User: The target is ribonuclease VapC from Bacteroidales.

Target sequence: MRNKYLLDTNICIELLHGRYHISDKIEEIGIERCVLSEITIAELYYGAYNANLQKHFREINTLERLFEIVPVFNALSLFGKNKAILRRQGLLIDNFDLLIGSTAVAHNCVLVTDNVKHLSRIPDIEIENWISR

Starting minibinder: DNFFFFFALRPKSRELIKLLKQPKYDKKKARKIAINFLAIVRDWYDDLSDDEKEAARRIVEEARDESKKVGNEELLRLFDEFMQ

Folding the sequences together gives this model.
Amino acid sequence: MRNKYLLDTNICIELLHGRYHISDKIEEIGIERCVLSEITIAELYYGAYNANLQKHFREINTLERLFEIVPVFNALSLFGKNKAILRRQGLLIDNFDLLIGSTAVAHNCVLVTDNVKHLSRIPDIEIENWISR
Amino acid sequence: DNFFFFFALRPKSRELIKLLKQPKYDKKKARKIAINFLAIVRDWYDDLSDDEKEAARRIVEEARDESKKVGNEELLRLFDEFMQ
């Protein structure tokens, strides 16, 4: 596996709030080795428009300047494959989670998430959970 | 408290300074990093406390000083226009 880390949406929210020492972990690893998906950016914009607070838009713009944003487009075939596999197993997960996880696999990233139970269903996924008590 | 602002700003400053110290650094890349760095400061500046503004200015000055050391007049112009 390449040594890049794809941060899921909840990890980004906790980073914005300065919780769980996520910032320390990113500095140890290196900002250039951390990436976000387009799906996380979409989810953050939904939250920003829903709350209608200017600070949220500023935070998203700053995230986009700070981290590489990896595309979902080259993960679409893998997403379809993974969804069919999980459907046949009776183990379907949320579509956005599956898109984010499939994007991590397609880009040779370790997915960083606190939702290990559901995301570990994704074939070939590598997961780290940076949230601890 | 503006924790995330400083978390974002310091690595961008370090990224620019590290690039400028390379013997034949990519000037186009340096300009792009500087523009992004200054855009972050501009977006947040009015919401910073006086102490936070002073801390932000010191970080900006550090990057400006390296631009001056390497003789990059385009970057110096960008920094000087911002520090007005």

Model: All structures and effects on binding discussed here are computed rather than measured.

User: What happens with the swaps F4L, I40M and D47E in the binder?

Model: The modelled interface deteriorates sharply. On binder helix 1, F4 lies against target L15, L16, E59, T62 and L63, and the smaller leucine misses L15 and L63. On helix 2, M40 keeps target R65 but loses T62, while E47 touches target R58 without the salt bridge D47 makes. Binder K12 and A39 also lose their contacts with R65. No single swap can be blamed, and the starting design remains the parent.

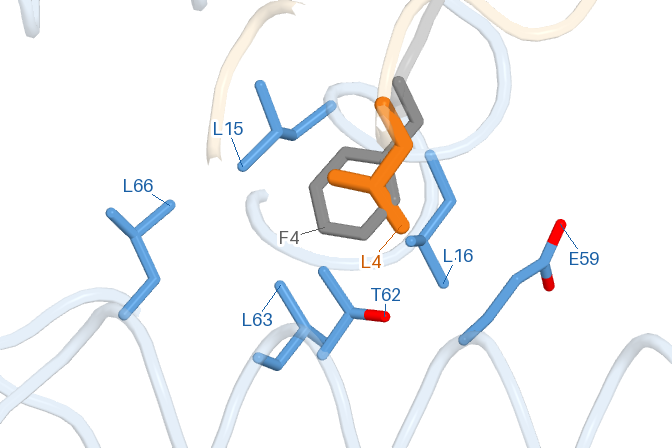
F4L near target L15, L16, E59, T62, L63 and L66, with the old side chain gray, the new one orange and target residues blue. These views use one predicted model apiece and draw its polar contacts as dashes; only those that persist from model to model count as bonds in the text.

User: What about A55R?

Model: The prediction is essentially unchanged. This position is on binder helix 3, where neither alanine nor arginine makes a lasting contact with the target. The swap is not kept.

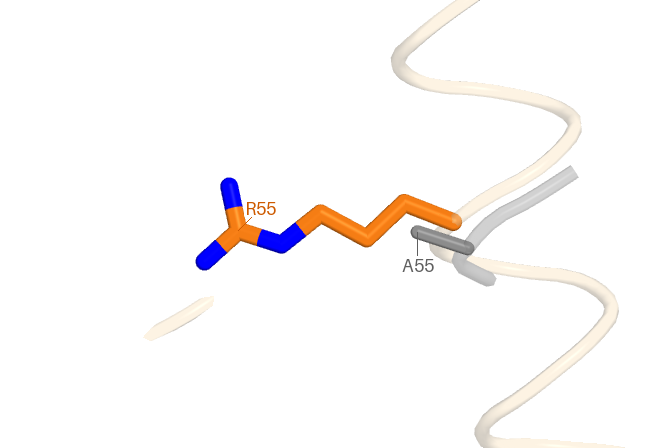
A55R, with no target residue close enough to be drawn.

User: How does F3I do?

Model: It comes out behind in the prediction. The F3 ring, on binder helix 1, rests against target G18 and S23, whereas isoleucine finds no stable contact. A shorter, branched side chain probably cannot cover that patch as a flat ring does. The parent keeps F3.

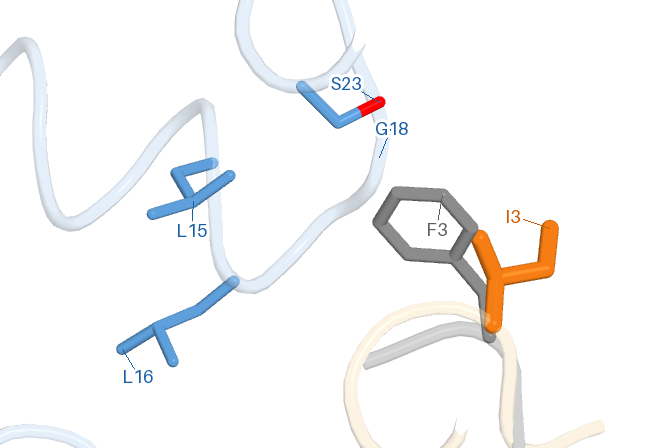
F3I beside target L15, L16, G18 and S23.

User: And K32R?

Model: Predicted affinity stays about the same. The swap preserves a positive charge on binder helix 2, and neither side chain engages the target consistently, so the parent stays as it is.

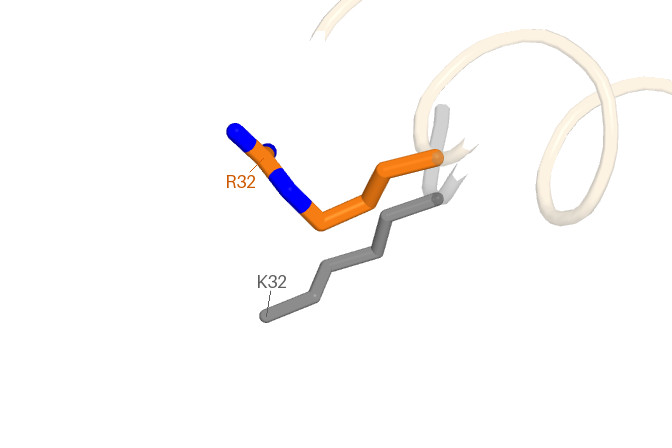
K32R, with no target residue near enough to show.

User: What comes of combining F7T, N36K and W44E?

Model: This variant is expected to be a much weaker binder. In the parent, F7 contacts target L15, S23, I26, E27, I31 and L66. Binder N36 hydrogen-bonds to target R65, and binder W44 lies along target K55, R58 and E59 while hydrogen-bonding to T62. The variant cannot be placed reliably on the target, so its contacts are unknown. Removing two large aromatic side chains at once is a plausible cause, but the effects are not separated. All three swaps are dropped.

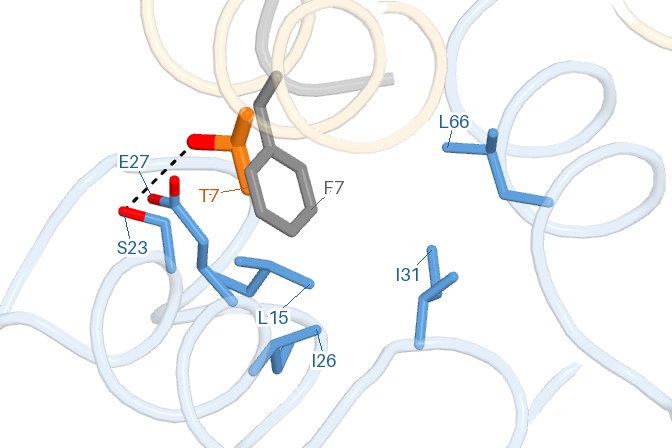
F7T with target L15, S23, I26, E27, I31 and L66.

User: What does P11M do?

Model: The modelled interface improves. P11, on binder helix 1, touches only target I31, while methionine reaches E27, I31 and L66. Binder R10 and R14 gain salt bridges to target E27, and binder N36 settles against target R65. The long, flexible nonpolar side chain probably suits this hydrophobic patch, and replacing proline may also make the helix more regular. This variant becomes the parent.

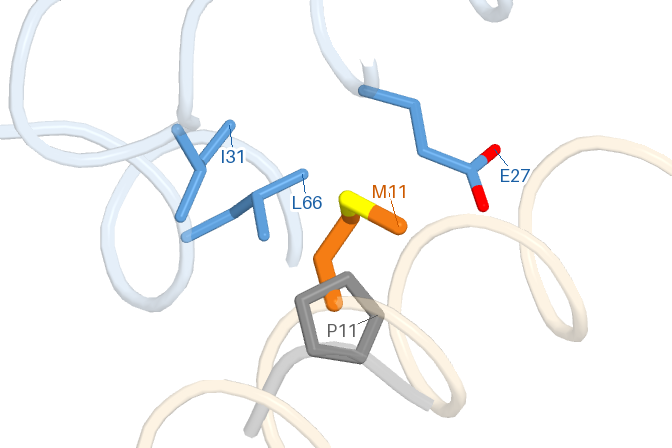
P11M next to target E27, I31 and L66.

User: How do F3L, A8L and D43E fare on that parent?

Model: Together they give a predicted loss. Binder L3 lacks the ring's contacts with target G18 and S23, and position 8 on helix 1 shifts from target L66 to F67. On helix 2, E43 still touches target R58 and adds a hydrogen bond to N61. Binder K12 and E15 gain contacts, but F4 and F7 come away from target L66, and binder R10 loses its salt bridge. The loss at position 3 echoes F3I, though the bulkier L8 may also displace the helix. None is kept.

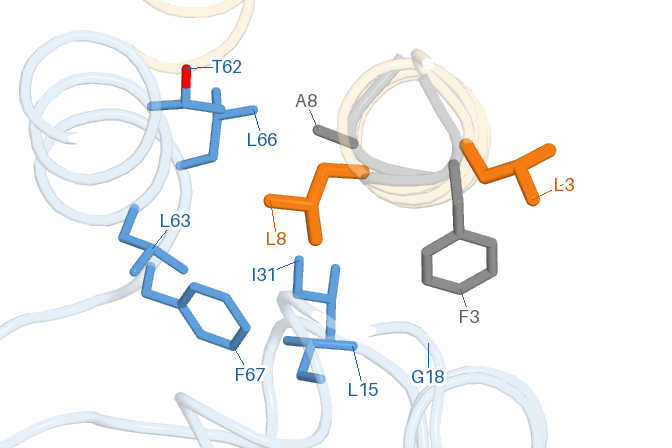
A8L and F3L among target L15, G18, I31, T62, L63, L66 and F67.

User: What is the effect of R14Q?

Model: It comes out about level in the prediction. On binder helix 1, the arginine's salt bridge to target E27 becomes a hydrogen bond from glutamine, suggesting that a neutral polar partner is enough here. The parent retains R14.

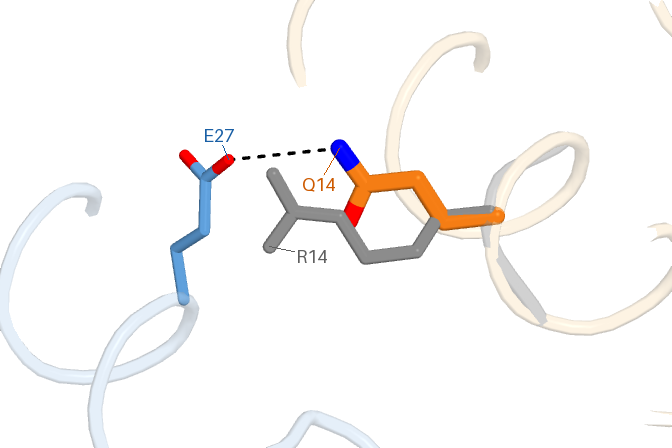
R14Q beside target E27.

User: Suppose the swaps are F3L, F4Y and F7Y?

Model: They are expected to reduce affinity. Binder L3 again has no lasting contact. Y4 hydrogen-bonds to the target backbone at E59 and L63 but loses L15 and L66, and Y7 bonds to the target backbone at S23 but loses I26 and L66. Binder M11 also leaves target I31, although K12, E15 and K18 farther along the binder helix gain contacts. The hydroxyls may suit this nonpolar surface poorly, but F3L could account for the result too. The parent is unchanged.

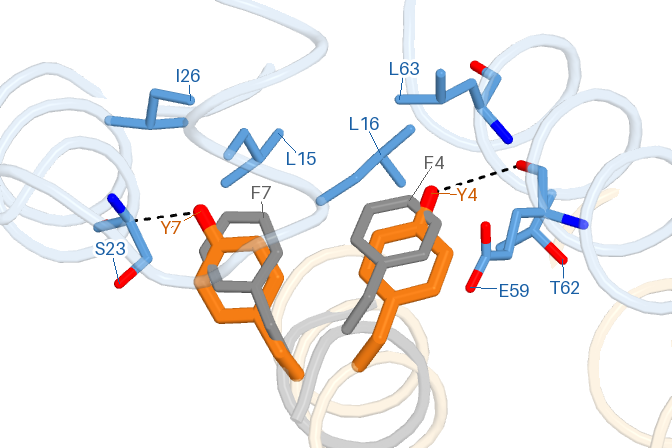
F4Y and F7Y with target L15, L16, S23, I26, E59, T62 and L63.

User: What about F4L alone?

Model: There is no clear predicted gain or loss. Leucine keeps target L16, E59 and T62 and gives up L15, L63 and L66. Meanwhile, binder F3, E15 and K18 pick up target L15, I31 and E32, respectively, which may compensate. The earlier variant containing F4L lacks M11, so this does not prove the swap harmless there. F4 stays.

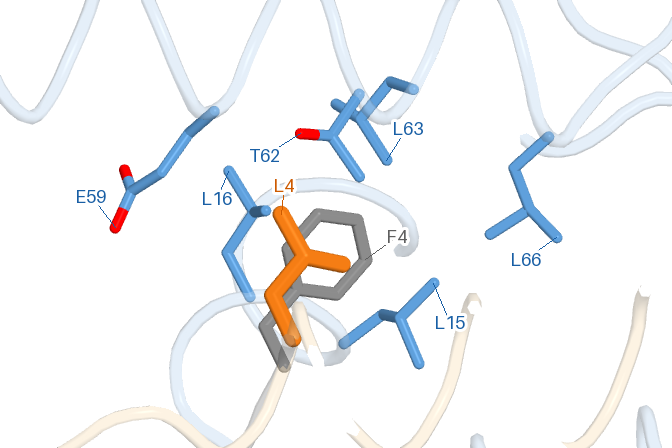
F4L alongside target L15, L16, E59, T62, L63 and L66.

User: How does K29R compare with the parent?

Model: The two are expected to bind about equally well. Neither lysine nor arginine at this position on binder helix 2 holds a contact with the target, and the swap is not adopted.

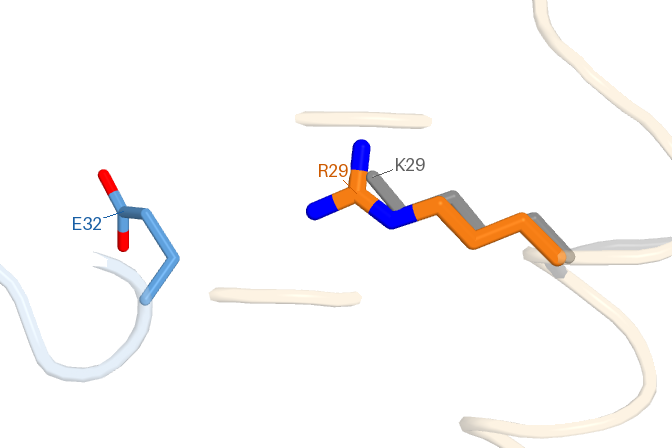
K29R shown with target E32.

User: And F7T by itself?

Model: The modelled interface holds roughly steady. Binder F7 covers target L15, S23, I26 and L66, while threonine only grazes S23. However, binder M11 now reaches target I26, binder K12 hydrogen-bonds to the backbone of target L66, and binder E15 meets target I31. These neighbors may make up for the missing ring. The parent keeps F7.

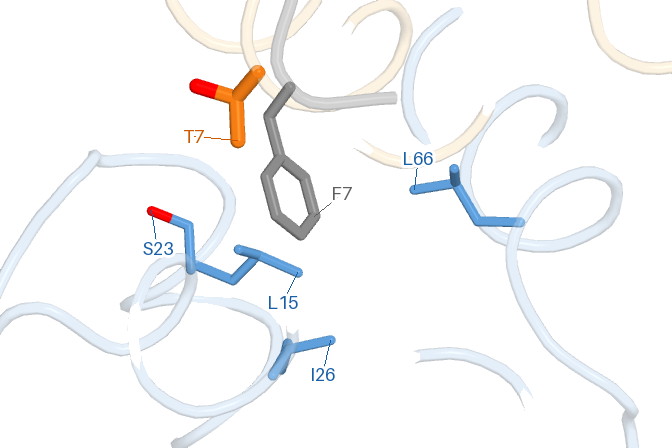
F7T near target L15, S23, I26 and L66.

User: What does F7Q do at the same position?

Model: It makes little difference to predicted affinity. Glutamine replaces the ring's packing with a hydrogen bond to target S23. Binder M11, K12 and E15 gain the same contacts as with threonine, while binder R10 and D43 lose theirs with target E27 and R58. With M11 present, position 7 seems to tolerate polar side chains. The swap is not carried forward.

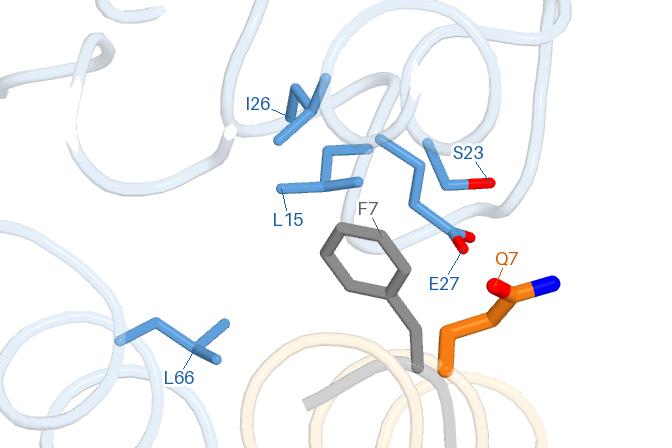
F7Q near target L15, S23, I26, E27 and L66.

User: How about R14Q with K28A and M83L?

Model: This variant roughly ties with the parent in the prediction. Binder Q14 again makes a hydrogen bond to target E27 in place of the salt bridge. Binder positions 28, on helix 2, and 83, on helix 4, have no persistent target contact before or after. The parent stands.

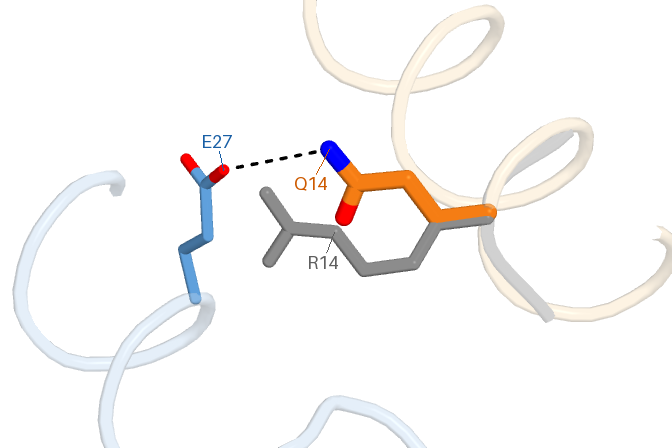
R14Q shown with target E27.

User: What happens with F4H, A39R and D47N?

Model: The predicted loss is large. Binder H4 touches target L16 and hydrogen-bonds to E59, but abandons L15, T62, L63 and L66. Where binder A39 sits against target R65, arginine brings two positive charges together. N47 reduces the salt bridge with target R58 to a hydrogen bond. Binder N36 also loses its hydrogen bond to R65, and binder D43 its contact with R58, although binder K12, E15 and K18 gain contacts. Poorer nonpolar packing and poorer charge matching could both contribute. The swaps are discarded.

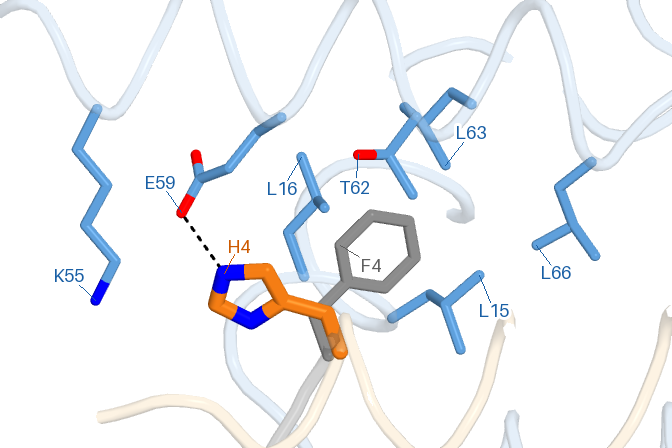
F4H among target L15, L16, K55, E59, T62, L63 and L66.

User: And K29R, A39G and L78M together?

Model: This variant comes out ahead in the prediction and becomes the parent. Binder positions 29 and 78, the latter on helix 4, have no stable target contact before or after, and G39 only brushes target R65, which alanine rests against. Elsewhere, binder K12 bonds to the backbone of target L66, binder E15 meets target I31, and binder K18 forms a salt bridge with target E32, while binder D43 leaves target R58. Those same gains appear in losing variants, so the contacts do not explain the result. K29R alone is neutral, but the other swaps are not isolated.

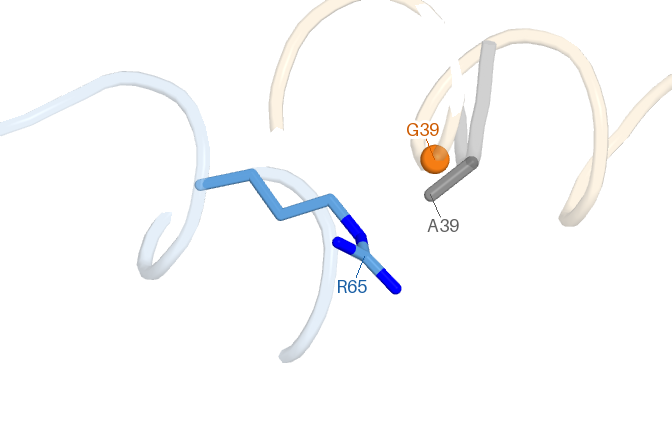
A39G beside target R65.

User: Which design is best overall?

Model: The one carrying P11M, K29R, A39G and L78M. It is expected to be a much stronger binder than the starting design, and its interface is predicted with confidence.

Final sequence: DNFFFFFALRMKSRELIKLLKQPKYDKKRARKIAINFLGIVRDWYDDLSDDEKEAARRIVEEARDESKKVGNEELLRMFDEFMQ

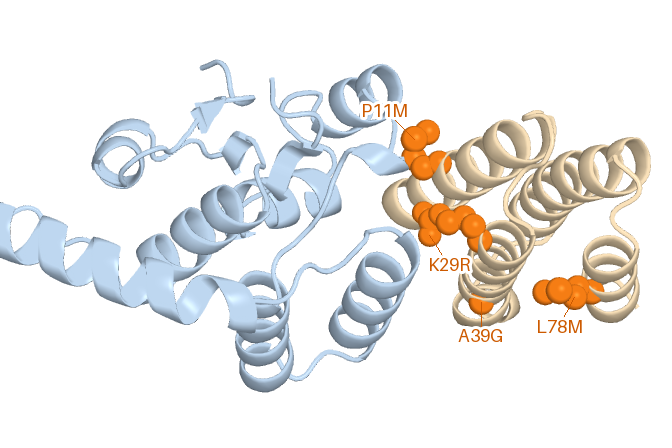
The whole final complex, with the target pale blue, the binder pale orange and side chains that differ from the start as orange spheres.

User: What does this target want from a binder?

Model: The predictions favor a nonpolar face on binder helix 1, made of F3, F4, F7, A8 and M11, over the target surface around L15, L16, I26, I31, L63 and L66. Methionine in place of proline at 11 is the only swap with a predicted gain on its own, and position 3 favors phenylalanine, since every variant with isoleucine or leucine there falls behind. With M11 present, position 4 accepts leucine and position 7 accepts threonine or glutamine, each as a single swap.

Around that face, the favored design pairs opposite charges: binder R10 and R14 with target E27, binder K18 with target E32, and binder D43 and D47 with target R65 and R58. Glutamine does about as well at 14. On helix 2, it keeps nonpolar I40 against target T62 and R65, aromatic W44 against target R58 and E59, and a small residue at 39.

The predictions argue against removing several large nonpolar contacts at once, placing arginine at 39 beside target R65, or giving up the D47 salt bridge, though these cautions come only from combined swaps. Single swaps at positions that do not contact the target leave predicted binding about where it is.